# Side-chain changes in a minibinder for a bacterial H-type lectin domain

The target is a bacterial H-type lectin domain-containing protein.

Target sequence: MVSLGGVWGNHAGGWVELVSRIETGSKSIMFGGSNVYAYTISFGREFTSPPVVVASMGTAAGGTTQIDVKAYNITTKDFGLAFITNDGSKPNGVPAIANWIAVG

Starting binder sequence: SKKEEEIRSIIRLIKIAIRILIQEVKVFISAKGNPKIKKSAKNKIKIAMKVLRLLLRRLERLLSQ

Modelled complex:
Amino acid sequence: MVSLGGVWGNHAGGWVELVSRIETGSKSIMFGGSNVYAYTISFGREFTSPPVVVASMGTAAGGTTQIDVKAYNITTKDFGLAFITNDGSKPNGVPAIANWIAVG
Amino acid sequence: SKKEEEIRSIIRLIKIAIRILIQEVKVFISAKGNPKIKKSAKNKIKIAMKVLRLLLRRLERLLSQ
Repeated sequence: MVSLGGVWGNHAGGWVELVSRIETGSKSIMFGGSNVYAYTISFGREFTSPPVVVASMGTAAGGTTQIDVKAYNITTKDFGLAFITNDGSKPNGVPAIANWIAVG
Repeated sequence: SKKEEEIRSIIRLIKIAIRILIQEVKVFISAKGNPKIKKSAKNKIKIAMKVLRLLLRRLERLLSQ
């Protein structure tokens, strides 16, 4: 996981520039006979307000199954990350990796 | 140095943003007239592009200091 926290500035008298806080990470899973796997991903530090999160499949899973990745229920502390087969298939022993970015 | 470490971190983030962008462009092209999938990919592309622009501006500022 790589994160770039917001730079709030050490400028005397307050903040000179607000830089959006960015966190990123990866989630690796192995499908084991279900068409959906869902996880809670916690941010390294709580955001001031719920960030915008985008998640996408990284490394191709086994080369055979179309897997979608969705971020949902995004809060200041965490978000849900789901791996879903597009066709309802239930792969077994198929790896999947998702990359995600959160911008607050 | 602290500046060099921040530059390395930004480069890692740029790589991740580019990886997401490339993947979602592939999804957009391959959606074959599925409007829900195309719309989702387009939105993810938009966000990844926004993140990339922010990271590049940050990098530019660090290099000019």

All structures and effects on binding described here were computed, not measured in an experiment.

## K44E

K44, on the binder's second helix, lay against target V54, hydrogen-bonded to the backbone of A55 and V69, and formed a salt bridge with D68. With glutamate there, the variant ranked far lower than the starting design and had no reliable docked structure. A carboxylate cannot donate hydrogen bonds as lysine does, and D68 may have repelled it.

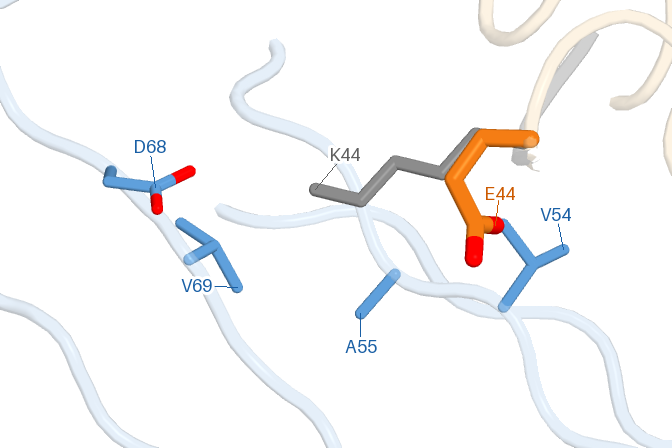
K44E (old side chain gray, new orange), overlaid on the earlier pose, with target V54, A55, D68 and V69 in blue. Here and below, any dashes link polar atoms that lie close in one sampled model; some don't hold up in repeat predictions, and the text doesn't count them.

## Q23N + V51A

Q23, on the binder's first helix, touched target M57, while V51, on the second, met target I101 and V103. The variant was predicted to bind more tightly and became the reference, the design to build on and compare against.

N23 hydrogen-bonded to target S56 and the M57 backbone, and A51 sat against I22 and I101. Binder R19 reached target N99, while K44 lost its links to D68 and V69. Shorter side chains may have let the helices settle better, though neither mutation was tested alone.

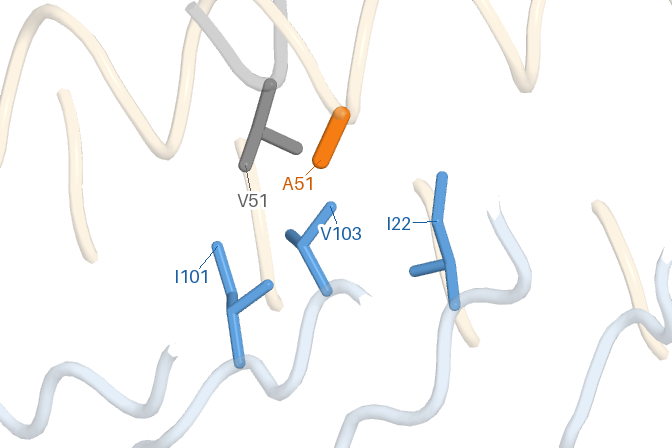
V51A with target I22, I101 and V103.

## I20W

Binder I20 nestled among target S56, N99, W100 and I101. Tryptophan ranked far lower, and no dependable complex emerged. Its indole ring was probably too bulky for a site fitted to isoleucine.

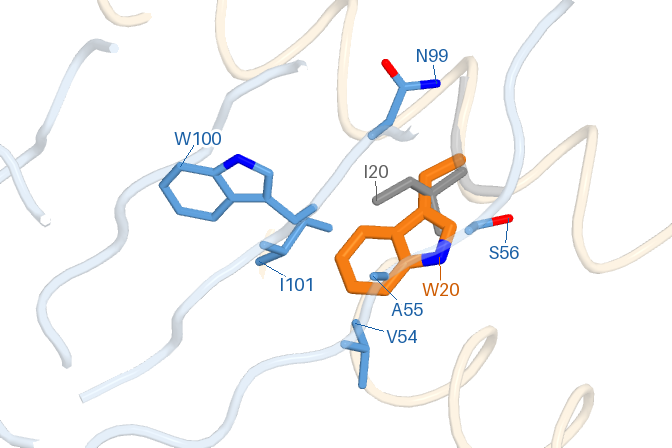
I20W, overlaid on the earlier pose, with target V54, A55, S56, N99, W100 and I101.

## I16E + I47N

Binder I16 rested on target T24, and binder I47 on target V52 and V54. Predicted binding was much weaker, with the binder's placement uncertain. Both mutations put polar groups where hydrocarbon had met the target, so either could have been responsible.

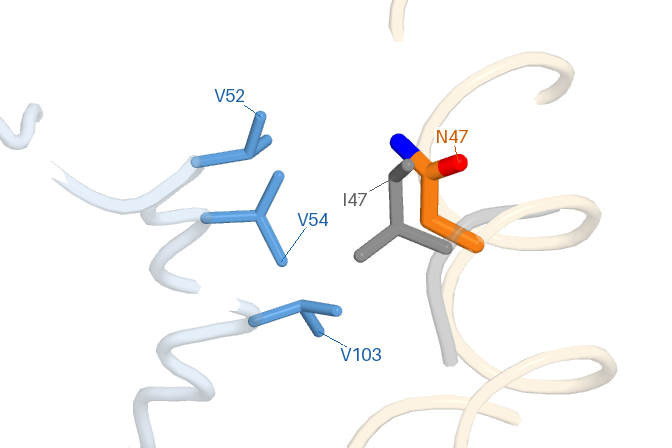
I47N, overlaid on the earlier pose, with target V52, V54 and V103.

## I20S

Serine replaced the binder isoleucine that touched target S56, N99, W100 and I101. This variant ranked far below the reference and could not be docked with confidence. Serine probably left the site underfilled. Together with the tryptophan result, this suggested a need for a medium-sized nonpolar group.

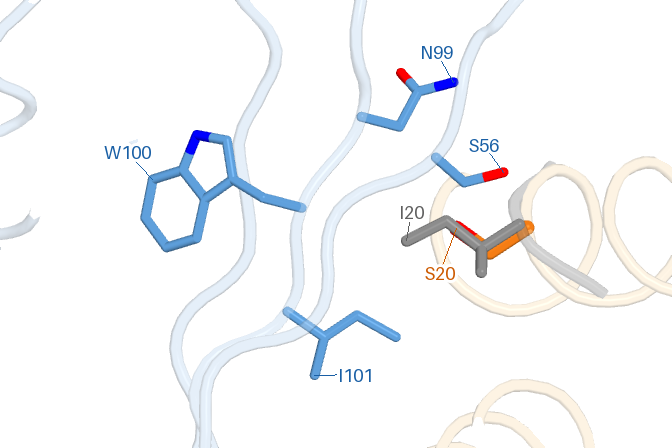
I20S, overlaid on the earlier pose, with target S56, N99, W100 and I101.

## L54V

L54, on the binder's second helix, leaned against target I22. Valine was predicted to bind more tightly, making this the new reference. It kept the I22 contact, while binder I16 gained target G25 and binder R58 left target L4. The smaller side chain may have allowed a subtle reseating.

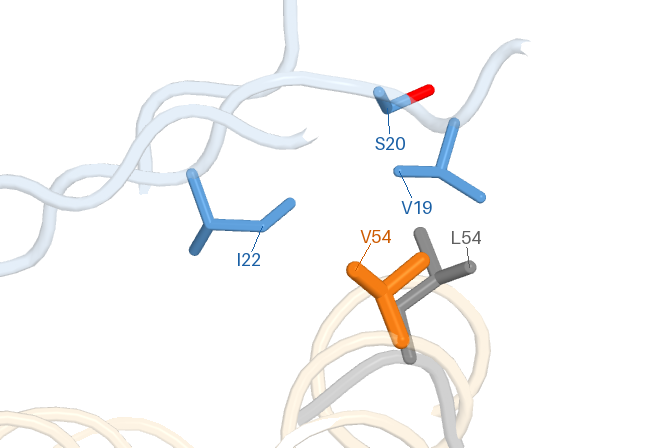
L54V with target V19, S20 and I22.

## A17M + I47L

Binder A17 only grazed target I101, while binder I47 covered target V52 and V54. The pair ranked far lower. M17 pressed on I101 and L47 retained both valines, but the binder shifted. New interactions with target D68 and N86 came as binder I16 lost T24, G25 and N99. Added bulk or altered branching may have displaced the helices.

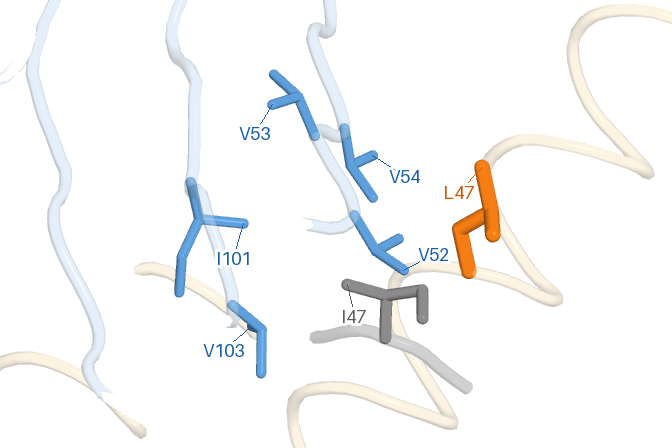
I47L with target V52, V53, V54, I101 and V103.

## A51V

Binder A51 lay against target I22 and I101. Restoring the original valine gave much weaker predicted binding. V51 kept both neighbors, but binder I16, I47 and K50 lost target G25, V52 and V103, respectively. Its extra methyl groups probably propped the surfaces apart, suggesting that alanine had contributed to the earlier gain from Q23N + V51A.

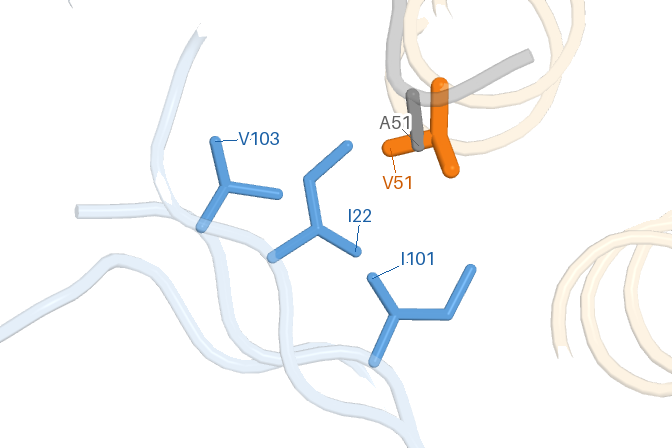
A51V with target I22, I101 and V103.

## L13F + K44R

Binder L13 touched target T24, and binder K44 lay along target V54 while hydrogen-bonding to the A55 backbone. The variant fell far below the reference. F13 added target L4, whereas R44 kept V54 but lost the hydrogen bond. Arginine's broad, flat tip may have fitted poorly despite its conserved charge, although the two effects were not separated.

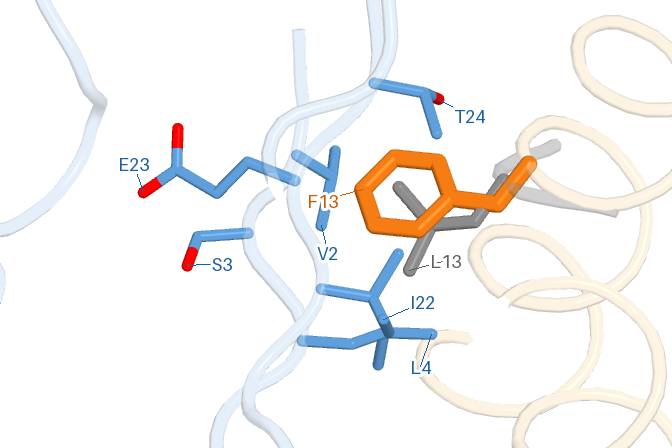
L13F with target V2, S3, L4, I22, E23 and T24.

## R58L

R58, on the binder's second helix, had no persistent partner on the target. Leucine left the ranking essentially unchanged and was not kept. It also made no lasting contact, so the added hydrocarbon apparently found nothing to bury against.

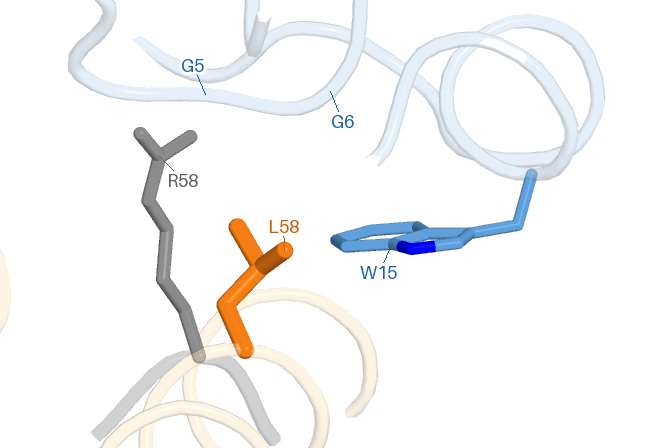
R58L with target G5, G6 and W15.

## L13H + I20Q

Binder L13 met target T24, and binder I20 occupied the site beside target W100 and I101. This combination was predicted to bind much more weakly and yielded no trustworthy arrangement. Burying a polar amide at position 20 was a plausible cause, given that position's sensitivity, but histidine may have contributed.

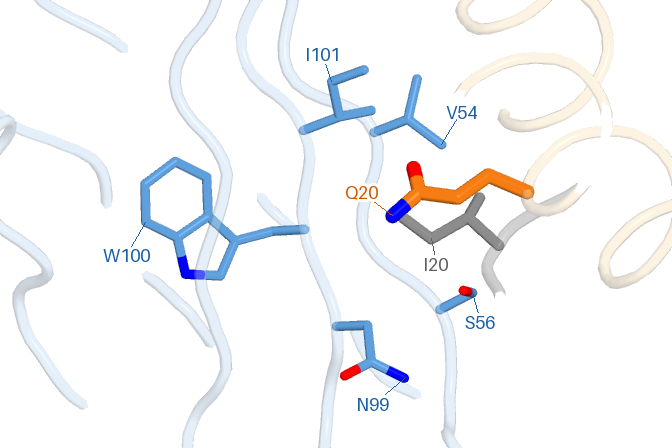
I20Q with target V54, S56, N99, W100 and I101.

## I47V

Binder I47 spanned target V52 and V54. With valine, predicted binding was about the same, and the reference stood. V47 gave up V52 but held V54, suggesting that a smaller β-branched side chain, one that forks next to the backbone, was sufficient.

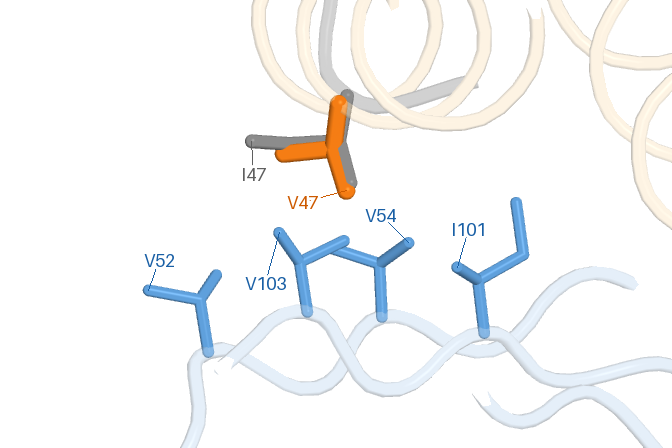
I47V with target V52, V54, I101 and V103.

## I16Q

Binder I16 lay across target T24, G25 and N99. Glutamine ranked far lower. It hydrogen-bonded to T24 and the G25 backbone, but binder R19 lost target N99 and binder A51 lost target I22. The new bonds probably could not repay the cost of stripping water from an amide and disturbing the fit.

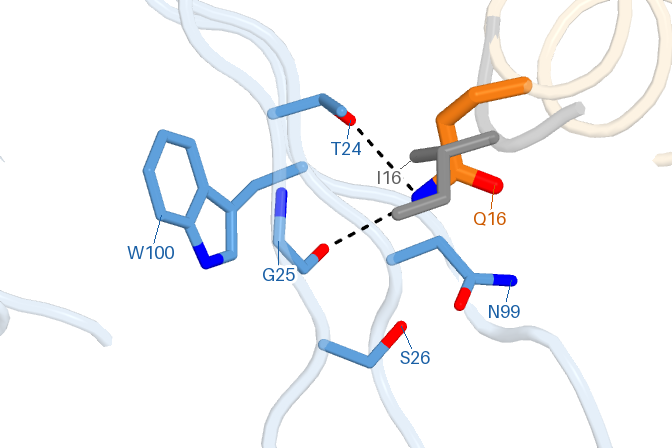
I16Q with target T24, G25, S26, N99 and W100.

## L13Y

Binder L13 had target T24 as its steady partner. Tyrosine ranked about level with the reference and was not adopted. It reached target M1, L4, E23 and T24 and hydrogen-bonded to the V2 backbone. There was evidently room for a ring, but contacts with a possibly mobile chain end may be worth little.

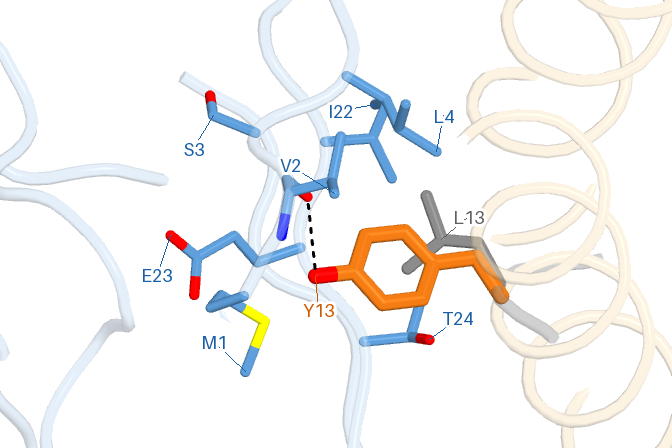
L13Y with target M1, V2, S3, L4, I22, E23 and T24.

## I16L

Leucine replaced its isomer at binder position 16, beside target T24, G25 and N99. Predicted binding weakened sharply. L16 traded G25 for I101, and binder R19, I20 and K50 lost target N99, W100 and V103, respectively. Since glutamine also fared poorly, the site seemed to need isoleucine's β-branched shape, beyond mere hydrophobicity.

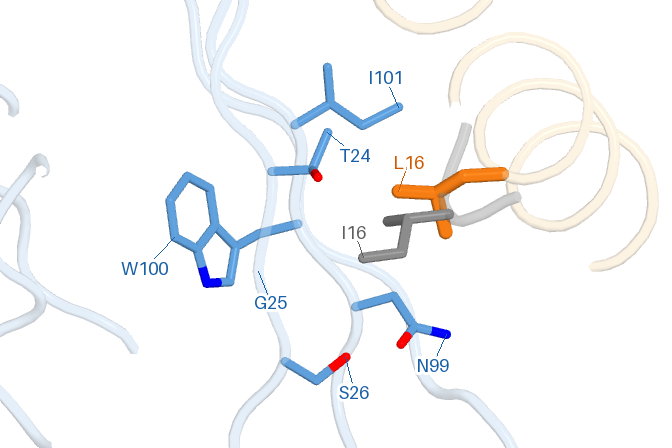
I16L with target T24, G25, S26, N99, W100 and I101.

## A51L

The methyl group of binder A51 touched target I22 and I101. The leucine variant ranked far lower. L51 kept only I101, and the binder moved, pulling its I16 away from target G25 and N99. Like valine, leucine probably acted as a wedge.

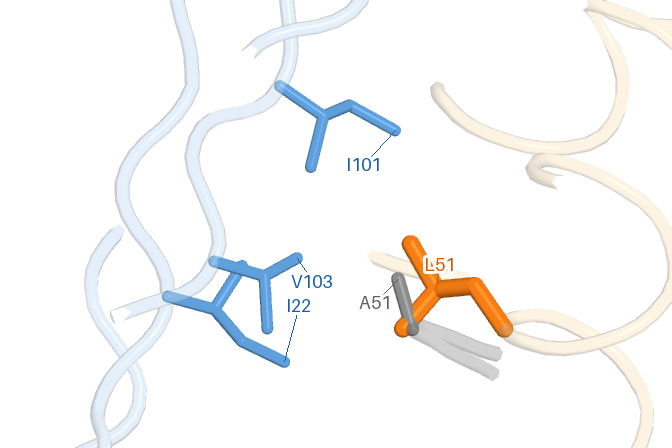
A51L with target I22, I101 and V103.

## A51Q

Glutamine took the place of binder A51, next to target I22 and I101. The variant was predicted to bind far more weakly, with no well-defined complex. Every larger residue tried here had now ranked lower, pointing to a lack of space, probably compounded by glutamine's polarity.

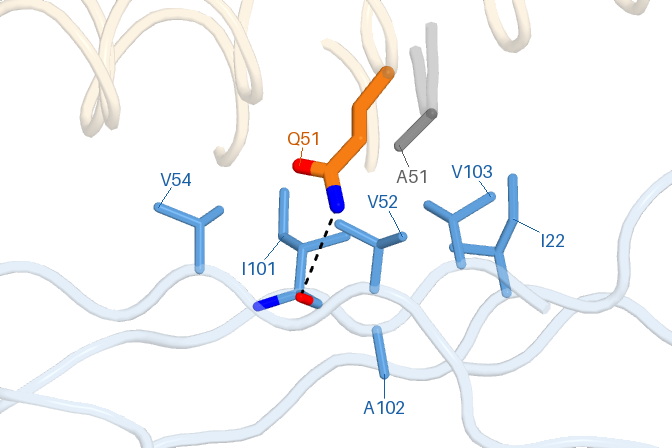
A51Q with target I22, V52, V54, I101, A102 and V103.

## I10N + V54Q

Binder I10 made no sustained target contact, and binder V54 touched target I22. The variant ranked lower. N10 stayed clear of the target, while Q54 kept I22, added V19 and S20, and hydrogen-bonded to the S20 backbone. These contacts did not explain the decline. Asparagine may have destabilized the first helix, or glutamine may have fitted less snugly.

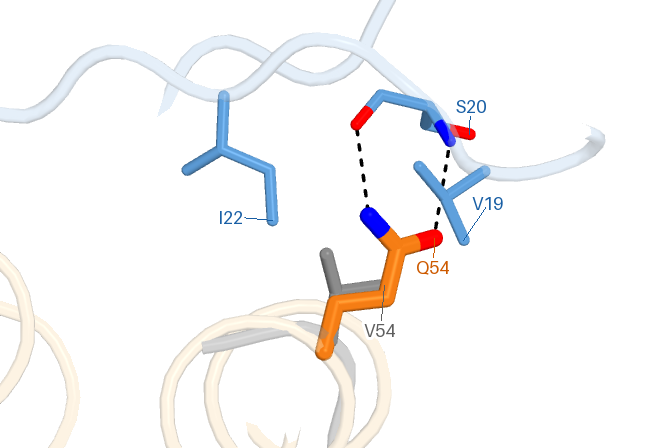
V54Q with target V19, S20 and I22.

## L13Q

Binder L13 still rested against target T24. Glutamine was predicted to bind more tightly, and this variant became the reference. Q13 kept T24, and binder I16 lost target N99, so the contacts offered no clear explanation. The position may be exposed enough to suit a polar, helix-friendly residue.

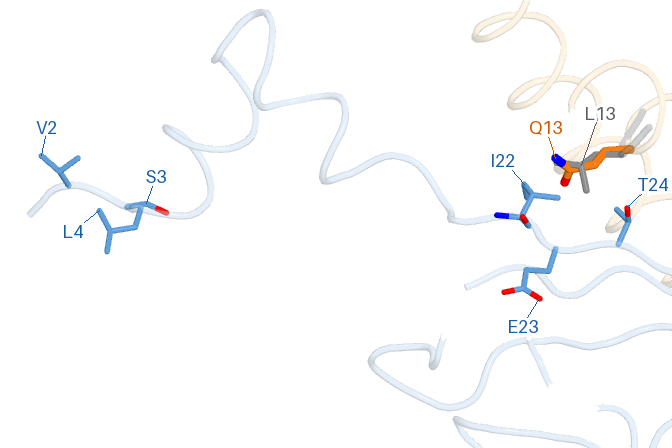
L13Q with target V2, S3, L4, I22, E23 and T24.

## The resulting design

The best design carried L13Q + Q23N + V51A + L54V. It ranked far higher than the start, and its interface was predicted with confidence.

Final binder sequence: SKKEEEIRSIIRQIKIAIRILINEVKVFISAKGNPKIKKSAKNKIKIAMKALRVLLRRLERLLSQ

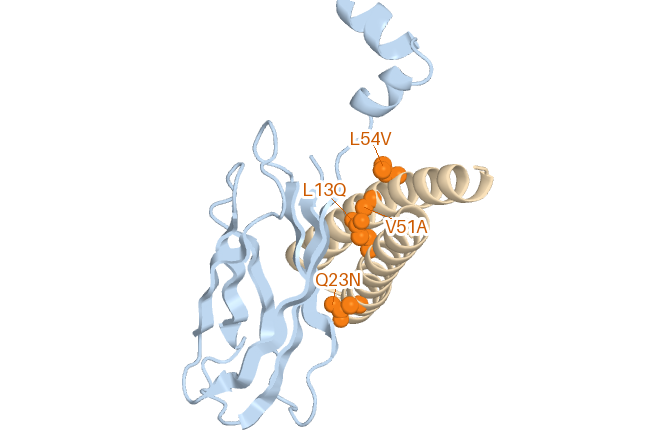
The final complex, with the target pale blue, the binder pale orange and the side chains that differ from the start as orange spheres.

## What the target wants from a binder

The predictions favor two helices fitted closely against the target's strands. On the first, they favor isoleucine at binder position 20, among target S56, N99, W100 and I101, and at 16, over target T24 and G25. On the second, they favor alanine at 51, facing target I22 and I101, and valine over leucine at 54, also beside I22. Position 47 accepts isoleucine or valine against target V54.

Polar groups are favored around this core. Binder N23 and E24 hydrogen-bond to target S56, though neither was varied alone. Lysine is preferred at 44, where it bonds to the target A55 backbone. Position 13 is more permissive, with glutamine ranking best, and 58 appears to matter little.

The predictions argue against enlarging position 51, changing the size or branching of 16 and 20, putting polar groups in the core, and reversing the charge at 44. Additional contacts repeatedly failed to raise the ranking, so a snug fit appears to matter more to this target than a longer reach.